The binder covers a mostly helical patch on its target, a putative endonuclease from Pseudomonadota. A short loop interrupts the helices, and the surface mixes tryptophans and aliphatic side chains with polar residues and lysines.

The target sequence is: MLGGWVYIMTNRPDGTLYIGVTSDLPRRIWEHREGVIDGFTKRYGLKRLVYVERYDDIATALQREKNLKHWSRAWKVALILKANPHWNDLYEQLM

The binder is an antibody Fv, and its heavy and light chains start as: VH: EVQLVQSGAEVKKPGASVKVSCKASGYTFTDYSMHWVRQAPGQGLEWIGYIYPEDGVATYRRKFQGRVTMTADTSTSTVYMELSSLRSEDTAVYYCARYVNEDEENYFDYWGQGTLVTVSS VL: DVQVTQSPSSLSASVGDRVTITCRSSESLSTELLKKLLSWYLHKPGKAPQLLIYEASKRASGVPDRFSGSGSGTDFTLTISSLQPEDFATYYCQQDDNGLLTFGQGTKVEIK

Computed backbone of the complex, before any changes:
Amino acid sequence: MLGGWVYIMTNRPDGTLYIGVTSDLPRRIWEHREGVIDGFTKRYGLKRLVYVERYDDIATALQREKNLKHWSRAWKVALILKANPHWNDLYEQLM
Amino acid sequence: EVQLVQSGAEVKKPGASVKVSCKASGYTFTDYSMHWVRQAPGQGLEWIGYIYPEDGVATYRRKFQGRVTMTADTSTSTVYMELSSLRSEDTAVYYCARYVNEDEENYFDYWGQGTLVTVSS
Amino acid sequence: DVQVTQSPSSLSASVGDRVTITCRSSESLSTELLKKLLSWYLHKPGKAPQLLIYEASKRASGVPDRFSGSGSGTDFTLTISSLQPEDFATYYCQQDDNGLLTFGQGTKVEIK
């Protein structure tokens, strides 16, 4: 059974936020960073991975991503700060 | 005008279930979450959980997990809260309330009139 | 879960008095972020709660300017500069923890 990842991209600490979900986190984040995905992250240069959650079931990850998209910015920033207070780019940890 | 109108008072015995309704009007029902808050006699306000009507996703305080179920009917703009395995300490006034969660705004702006649920043996 | 400790639990005051109620969050977030997640409510018997202050210091529509809120660190205050007869009620602070909401235990403001 394939798992899933919910993740948040940004351009800078306390910057513009993008929430995504994928079954292949290293590949998806690489695609965002290289600008090969047309859309919001390419338009705003969101290349920093600042938050991740892993789920054993992709359906659970999809539901979590839906929930996060209903959240105010304050809620999303609080979530990031509790796990990653310095807004470190987590991409190199995927390698 | 935003209005939240709740169902009437209920008297229940321990071990039973209660289902309280909250009918919304005056706004786009699916744009806001609906929360439930209760106040037992002589106690403060206690948050129970919420439902987001657009997709039916609910979140509950851990204390109520397994005993509470929230549902929404978008055709009637009505949310329901069902609390099972009632005990005397569940005697309270139950409120539905609309929660604003947009950008930097996080607060309750409109409340229902409250529904008294009495659990007595 | 985030805990919100409110004090005092009750107080007696006269019309015209200055009243201060405090609320402490157990959350370790910055004051600036916590302010966005903290609100104050007024509750009278037989009525639904009423929003007074959101974002720790912003008055809701129709709330008189004798009500004010502020915060420092994880401590927040509600101040009523000159208590009026209609202000005798129970006051609650409320902390939002990413959708998990916690009320303080309440402060009952009584006449005399």
């Amino acid at each position: 059974m394939l798992g899933g990842w919910v993740y948040i991209m940004t351009n800078r600490p306390d910057g513009t936020l993008y929430i995504g979900v994928t079954s292949d986190l290293p590949r998806r984040i690489w695609e965002h960073r290289e600008g090969v995905i047309d859309g919001f992250t390419k338009r705003y240069g969101l290349k920093r991975l600042v938050y991740v959650e892993r789920y054993d079931d992709i359906a659970t990850a999809l539901q979590r991503e839906k929930n996060l998209k209903h959240w105010s910015r304050a809620w999303k920033v609080a979530l990031i700060l509790k796990a990653n207070p310095h807004w470190n780019d987590l991409y190199e940890q995927l390698m | 005008e935003v209005q939240l109108v709740q169902s009437g008072a209920e008297v229940k015995k321990p071990g039973a279930s209660v289902k309280v309704s909250c009918k919304a009007s005056g706004y786009t029902f699916t744009d806001y979450s609906m929360h439930w808050v209760r106040q037992a006699p002589g106690q403060g306000l206690e948050w129970i959980g919420y439902i987001y009507p657009e997709d039916g996703v609910a979140t509950y305080r851990r204390k109520f997990q397994g005993r509470v179920t929230m549902t929404a009917d978008t055709s009637t703009s009505t949310v329901y809260m069902e609390l099972s395995s009632l005990r005397s300490e569940d005697t309270a006034v139950y409120y539905c309330a609309r929660y604003v969660n947009e950008d930097e705004e996080n607060y309750f702006d409109y409340w229902g009139q409250g529904t008294l649920v009495t659990v007595s043996s | 879960d985030v805990q919100v400790t409110q004090s005092p639990s009750s107080l007696s005051a006269s019309v015209g008095d200055r009243v201060t109620i405090t609320c402490r969050s157990s959350e370790s977030l910055s004051t600036e972020l916590l302010k966005k997640l903290l609100s104050w409510y007024l509750h009278k018997p037989g009525k639904a709660p009423q929003l007074l202050i959101y974002e720790a210091s912003k008055r809701a529509s129709g709330v008189p300017d004798r009500f004010s809120g502020s915060g420092s660190g994880t401590d927040f205050t509600l101040t009523i500069s000159s208590l009026q007869p209609e202000d005798f009620a129970t006051y609650y602070c409320q902390q939002d923890d990413n959708g998990l909401l916690t009320f303080g235990q309440g402060t009952k403001v009584e006449i005399k």

Numbering runs sequentially along each chain, without an antibody scheme. All structures and binding outcomes here come from computation, and none has been measured. Each trial mutates the template, meaning the best design so far.

## Trial 1: heavy 101

Is the variant with heavy N to D at position 101 predicted to bind worse than the template? Yes, it is worse, so N101 stays. The mutation adds a negative charge to CDR-H3 with little change in shape. Neither design can be placed reliably on the target, so contacts cannot explain the result.

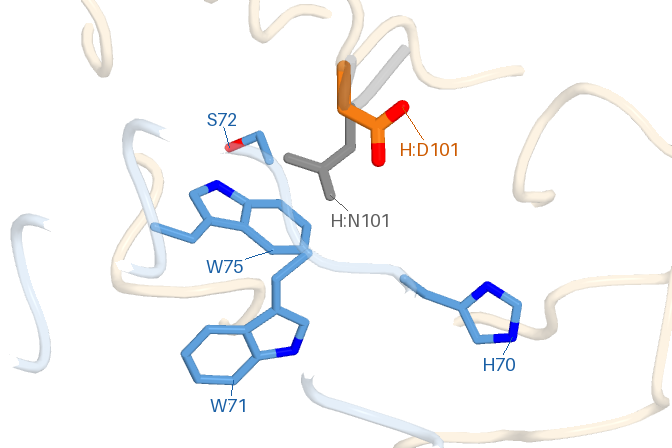
Heavy N to D at position 101, with the old side chain gray, the new one orange and target H70, W71, S72 and W75 blue. Only one of the repeated predictions is pictured each time, with dashes for its possible hydrogen bonds; a bond that most other predictions lack is treated as absent in the text.

## Trial 2: heavy 52 and 54

Should you prioritize heavy Y to Q at position 52 with E to L at position 54? No, predicted binding falls, and both are dropped. CDR-H2 gives up an aromatic ring and a negative charge together. With no dependable structure before or after, neither can be singled out.

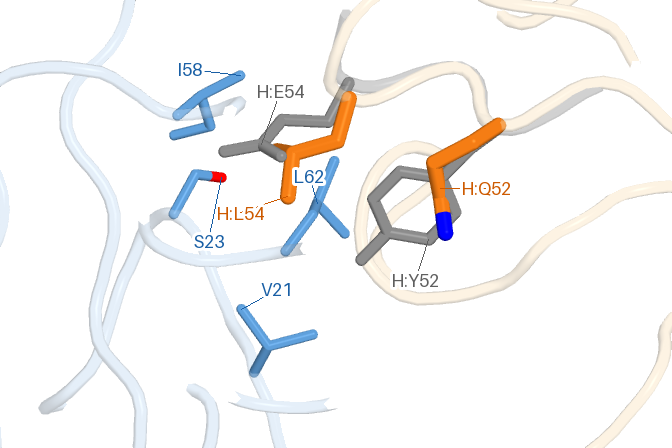
Heavy Y to Q at position 52 and E to L at position 54, with the old binder laid onto the new pose near target V21, S23, I58 and L62.

## Trial 3: light 97

How should light D to L at position 97 rank against the template? Above it in predicted binding, and the mutation is kept. The complex now has a credible pose, in which this CDR-L3 leucine just grazes target A78. An alanine's methyl group offers nothing to a carboxylate, so removing the charge may matter as much as the small contact.

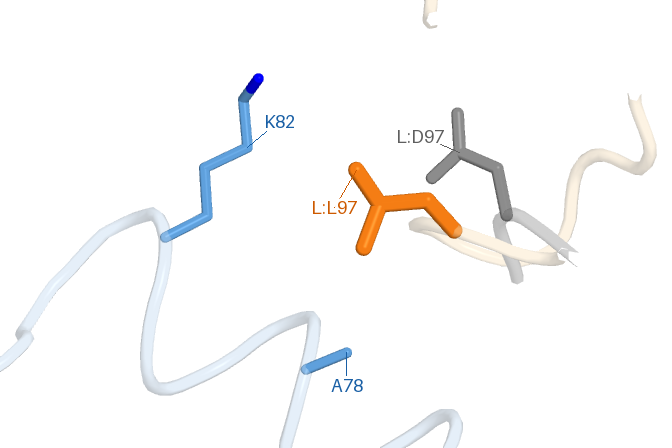
Light D to L at position 97, beside target A78 and K82.

## Trial 4: light 98

Gain, loss or no change from light N to M at position 98? A predicted gain, which joins the template. The asparagine in CDR-L3 only skims target W71, A78, L79 and K82, whereas methionine packs against them all. Its longer, flexible, nonpolar side chain probably fills this largely hydrophobic patch better.

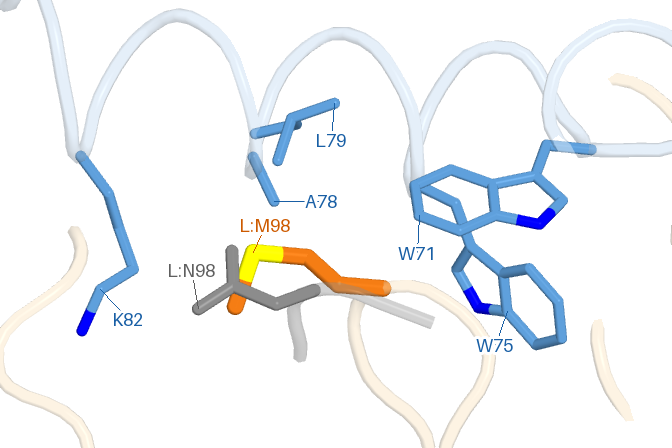
Light N to M at position 98, among target W71, W75, A78, L79 and K82.

## Trial 5: light 96 and 97

Is light D to Y at position 96 with L to H at position 97 an upgrade or a downgrade? Neither: the prediction is about the same, and the template stands. Tyrosine keeps the aspartate's contact with target W75 and also reaches A78. Histidine finds no steady partner, where the leucine now rests on that alanine.

Elsewhere, heavy Y50 and N106 gain hydrogen bonds to target W71 and W75 respectively, while light L29 and L37 lose packing. These gains and losses may cancel.

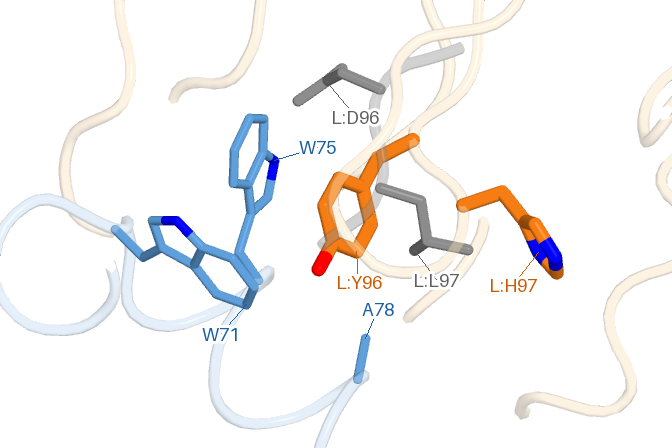
Light D to Y at position 96 and L to H at position 97, near target W71, W75 and A78.

## Trial 6: light 96 and 101

Is light D to E at position 96 with L to F at position 101 expected to bind worse than the template? No, it is better, and both mutations carry forward. Both CDR-L3 positions lie against target W75 before and after, but the longer glutamate adds a hydrogen bond to it. Heavy N101 and N106 meanwhile lose hydrogen bonds to target S72. The benefit could come from the new bond, the phenyl ring or both.

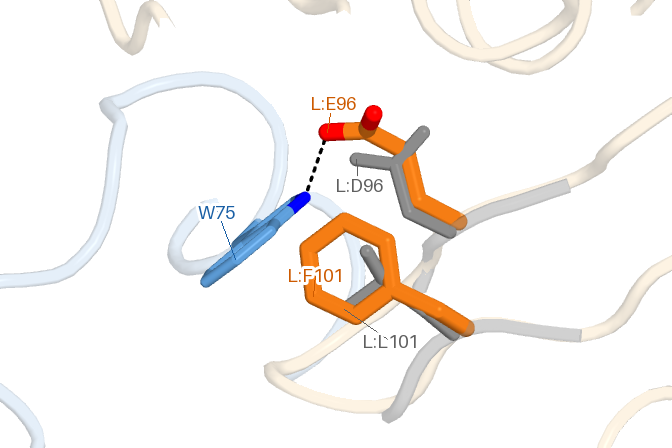
Light D to E at position 96 and L to F at position 101, around target W75.

## Trial 7: light 33

Does light L to W at position 33 deserve priority? No, computed binding falls, so L33 remains. This CDR-L1 leucine sits against target A74 and A78, while tryptophan instead meets target P13, D14, L81 and W87. Such different neighbors suggest that the large ring does not fit over the alanines and shifts the binder.

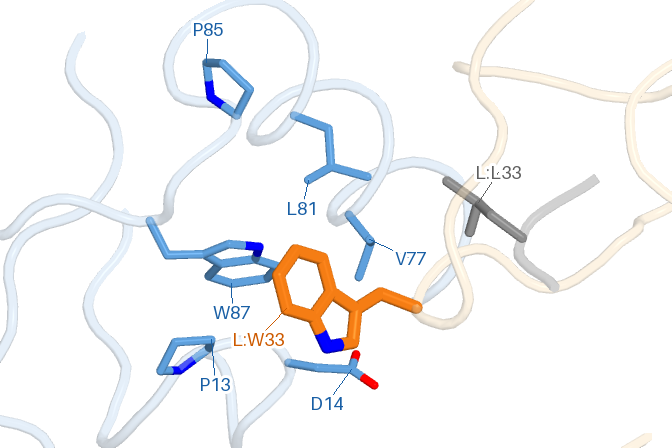
Light L to W at position 33, with the old binder laid onto the new pose near target P13, D14, L81 and W87.

## Trial 8: heavy 58

Where does heavy A to N at position 58 rank? Above the template in predicted binding, so it is adopted. Both the old and new CDR-H2 residues only brush target N67. Asparagine is more polar, but the contacts do not explain its advantage.

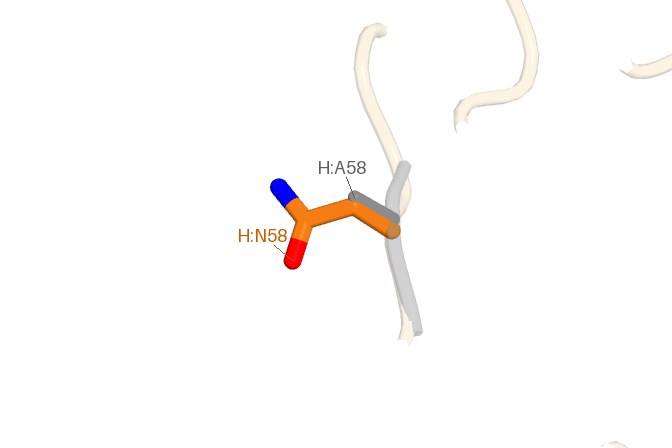
Heavy A to N at position 58, with no target residue close enough to draw.

## Trial 9: light 29

Does light L to V at position 29 bring a gain, a loss or no change? Essentially no predicted change, and L29 stays. The leucine in CDR-L1 contacts target A78, while the shorter valine contacts L81 and K82. One nonpolar contact along this helix seems to substitute for another.

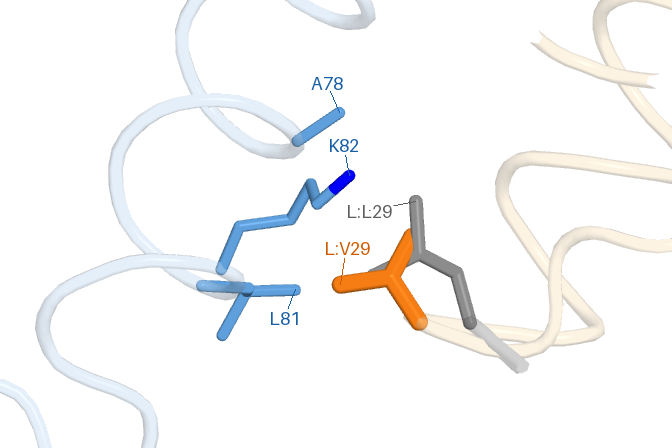
Light L to V at position 29, beside target A78, L81 and K82.

## Trial 10: heavy 55

Is heavy D to L at position 55 an upgrade or a downgrade? A large predicted downgrade, and it is discarded. This CDR-H2 aspartate lies against target H70 and hydrogen-bonds to it. Leucine's side chain cannot make that bond, and the variant has no reliable pose. The polar contact plausibly helps anchor the heavy chain.

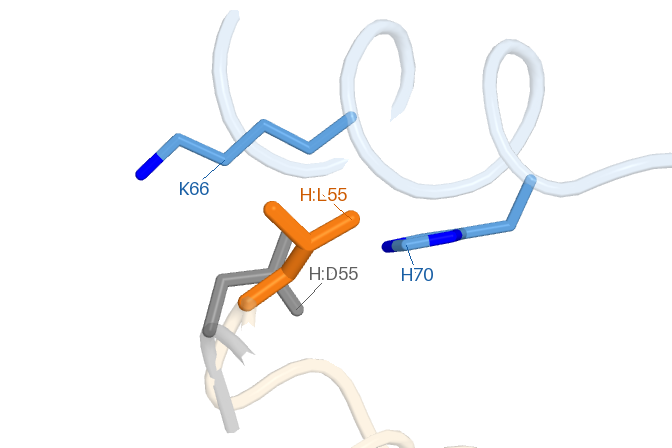
Heavy D to L at position 55, with the variant laid onto the earlier design's pose near target K66 and H70.

## Trial 11: light 98

Is light M to F at position 98 modelled as binding worse than the template? Yes, so methionine stays. Phenylalanine still meets target A78, L79 and K82 but misses W71, and light L97 loses its packing against A78. A rigid ring probably follows this surface less well than a flexible chain.

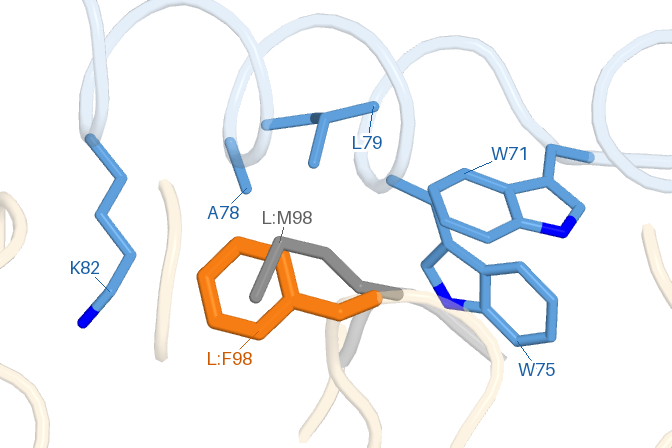
Light M to F at position 98, among target W71, W75, A78, L79 and K82.

## Trial 12: heavy 52 and 55

Should you prioritize heavy Y to S at position 52 with D to T at position 55? No, predicted binding falls sharply, and neither is kept. In the template both residues press against target H70, with the aspartate also hydrogen-bonding to it. The variant cannot be placed with confidence. Small hydroxyl side chains apparently cannot replace the ring and carboxylate together, though each mutation's share is unknown.

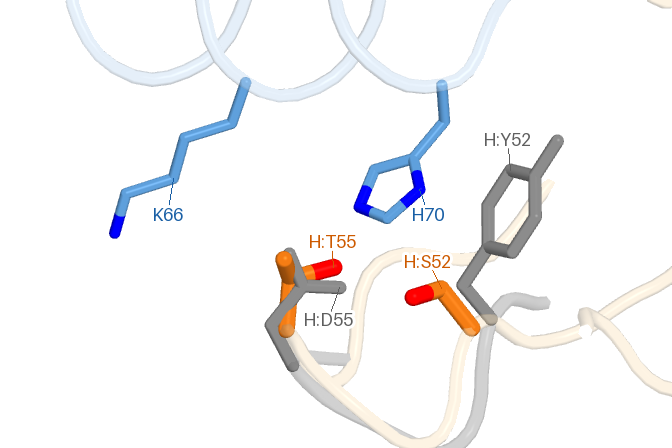
Heavy Y to S at position 52 and D to T at position 55, near target K66 and H70.

## Trial 13: light 96 and 101

How should light E to S at position 96 with F to L at position 101 rank? Above the template in predicted binding, and both carry forward, returning position 101 to its starting leucine. Both positions still touch target W75, and serine keeps the hydrogen bond without a charge.

Heavy Y50 gains packing against target N67 and a hydrogen bond to W71, and the backbone of heavy N58 bonds to N67. Heavy V57 and N101 lose contacts with target H70. The smaller pair may let the Fv settle differently, but neither mutation can be credited alone.

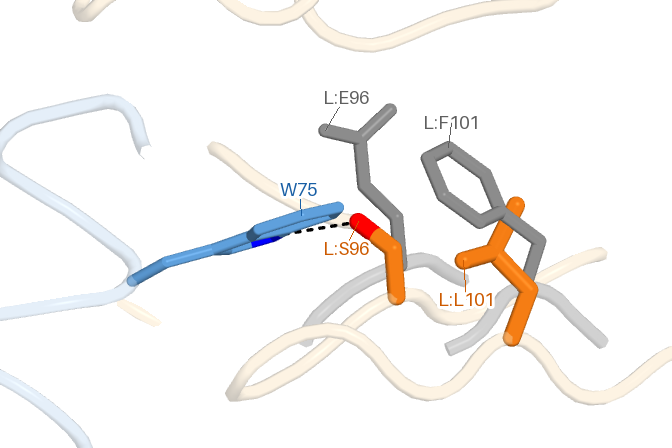
Light E to S at position 96 and F to L at position 101, around target W75.

## Trial 14: heavy 102

Gain, loss or no change from heavy E to N at position 102? No appreciable change is predicted, so E102 stays. Either CDR-H3 residue makes only glancing contact with target S72, suggesting that the charge matters little here.

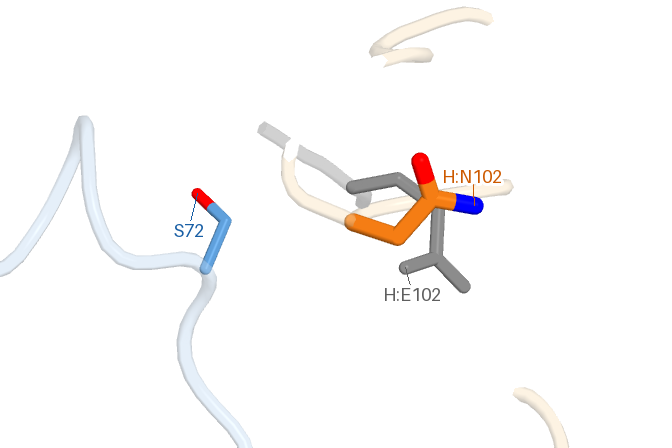
Heavy E to N at position 102, beside target S72.

## Trial 15: light 97

Is light L to Y at position 97 an upgrade or a downgrade? A predicted downgrade, and the template is unchanged. Tyrosine rests on target A78 as leucine does, but heavy Y50 and N58 lose their newly gained contacts with target N67 and W71. Heavy N101 regains a bond to the backbone of target H70. The bulkier ring may disturb how the heavy chain sits.

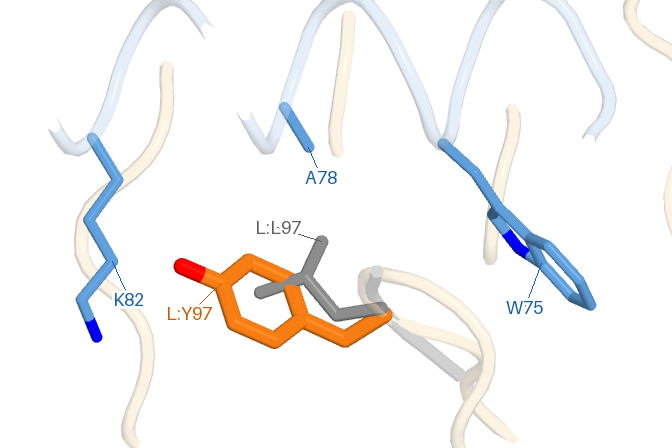
Light L to Y at position 97, near target W75, A78 and K82.

## Trial 16: light 97

Is light L to R at position 97 predicted to bind worse than the template? Yes, and leucine is retained. Its packing against target A78 gives way to faint contact with W75 and A78. Light L29 loses target L81 and light L37 loses W75, although heavy N106 gains a hydrogen bond to that tryptophan. A long, charged side chain seems poorly suited to this nonpolar spot.

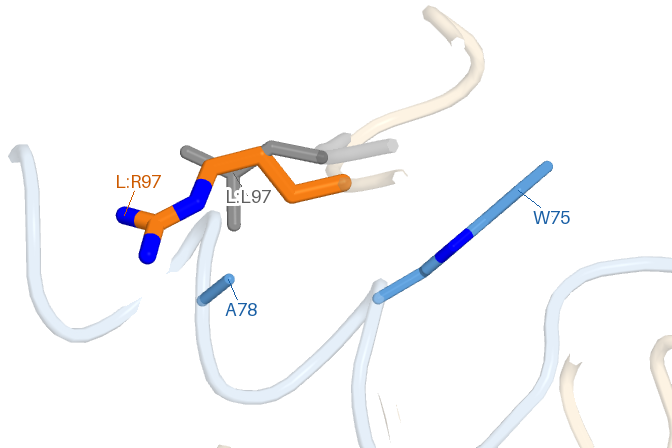
Light L to R at position 97, near target W75 and A78.

## The resulting design

The best design comes from trial 13, and its sequence is: VH: EVQLVQSGAEVKKPGASVKVSCKASGYTFTDYSMHWVRQAPGQGLEWIGYIYPEDGVNTYRRKFQGRVTMTADTSTSTVYMELSSLRSEDTAVYYCARYVNEDEENYFDYWGQGTLVTVSS VL: DVQVTQSPSSLSASVGDRVTITCRSSESLSTELLKKLLSWYLHKPGKAPQLLIYEASKRASGVPDRFSGSGSGTDFTLTISSLQPEDFATYYCQQSLMGLLTFGQGTKVEIK

It differs from the start by heavy A to N at position 58 and by light D to S at position 96, D to L at position 97 and N to M at position 98. Its predicted binding is far better, and its modelled interface is confident.

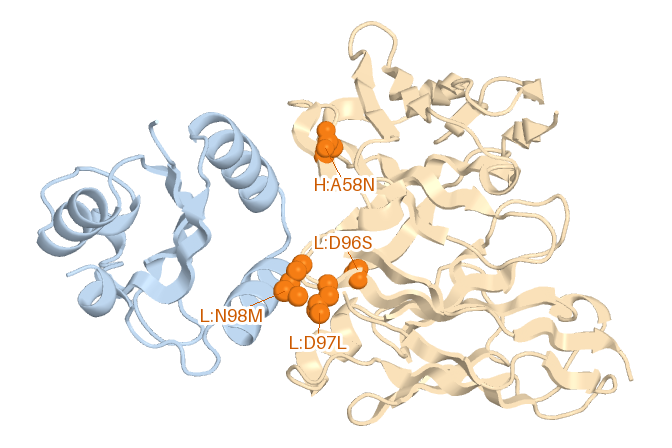
The final complex, with the target pale blue, the binder pale orange and side chains that differ from the start as orange spheres.

In the light chain, the predictions favor medium-sized nonpolar side chains around target A78: leucine at 33 and 97, leucine or valine at 29, and a flexible methionine at 98 that also reaches target W71. Target W75 takes a hydrogen bond from the small light S96 and packing from light L37 and L101 and heavy Y99. Light E27, never varied here, forms a salt bridge with target K82.

In the heavy chain, they favor polar and aromatic partners: D55 above all, alongside Y52 and E54 at target H70. Heavy Y50, T59 and the N58 backbone hydrogen-bond to target N67, and a neutral heavy N101 bonds to target S72.

The predictions argue against tryptophan at light 33, phenylalanine at light 98, tyrosine or a charged residue such as aspartate or arginine at light 97, and aspartate at heavy 101. They argue most strongly against removing the heavy chain's hold on target H70.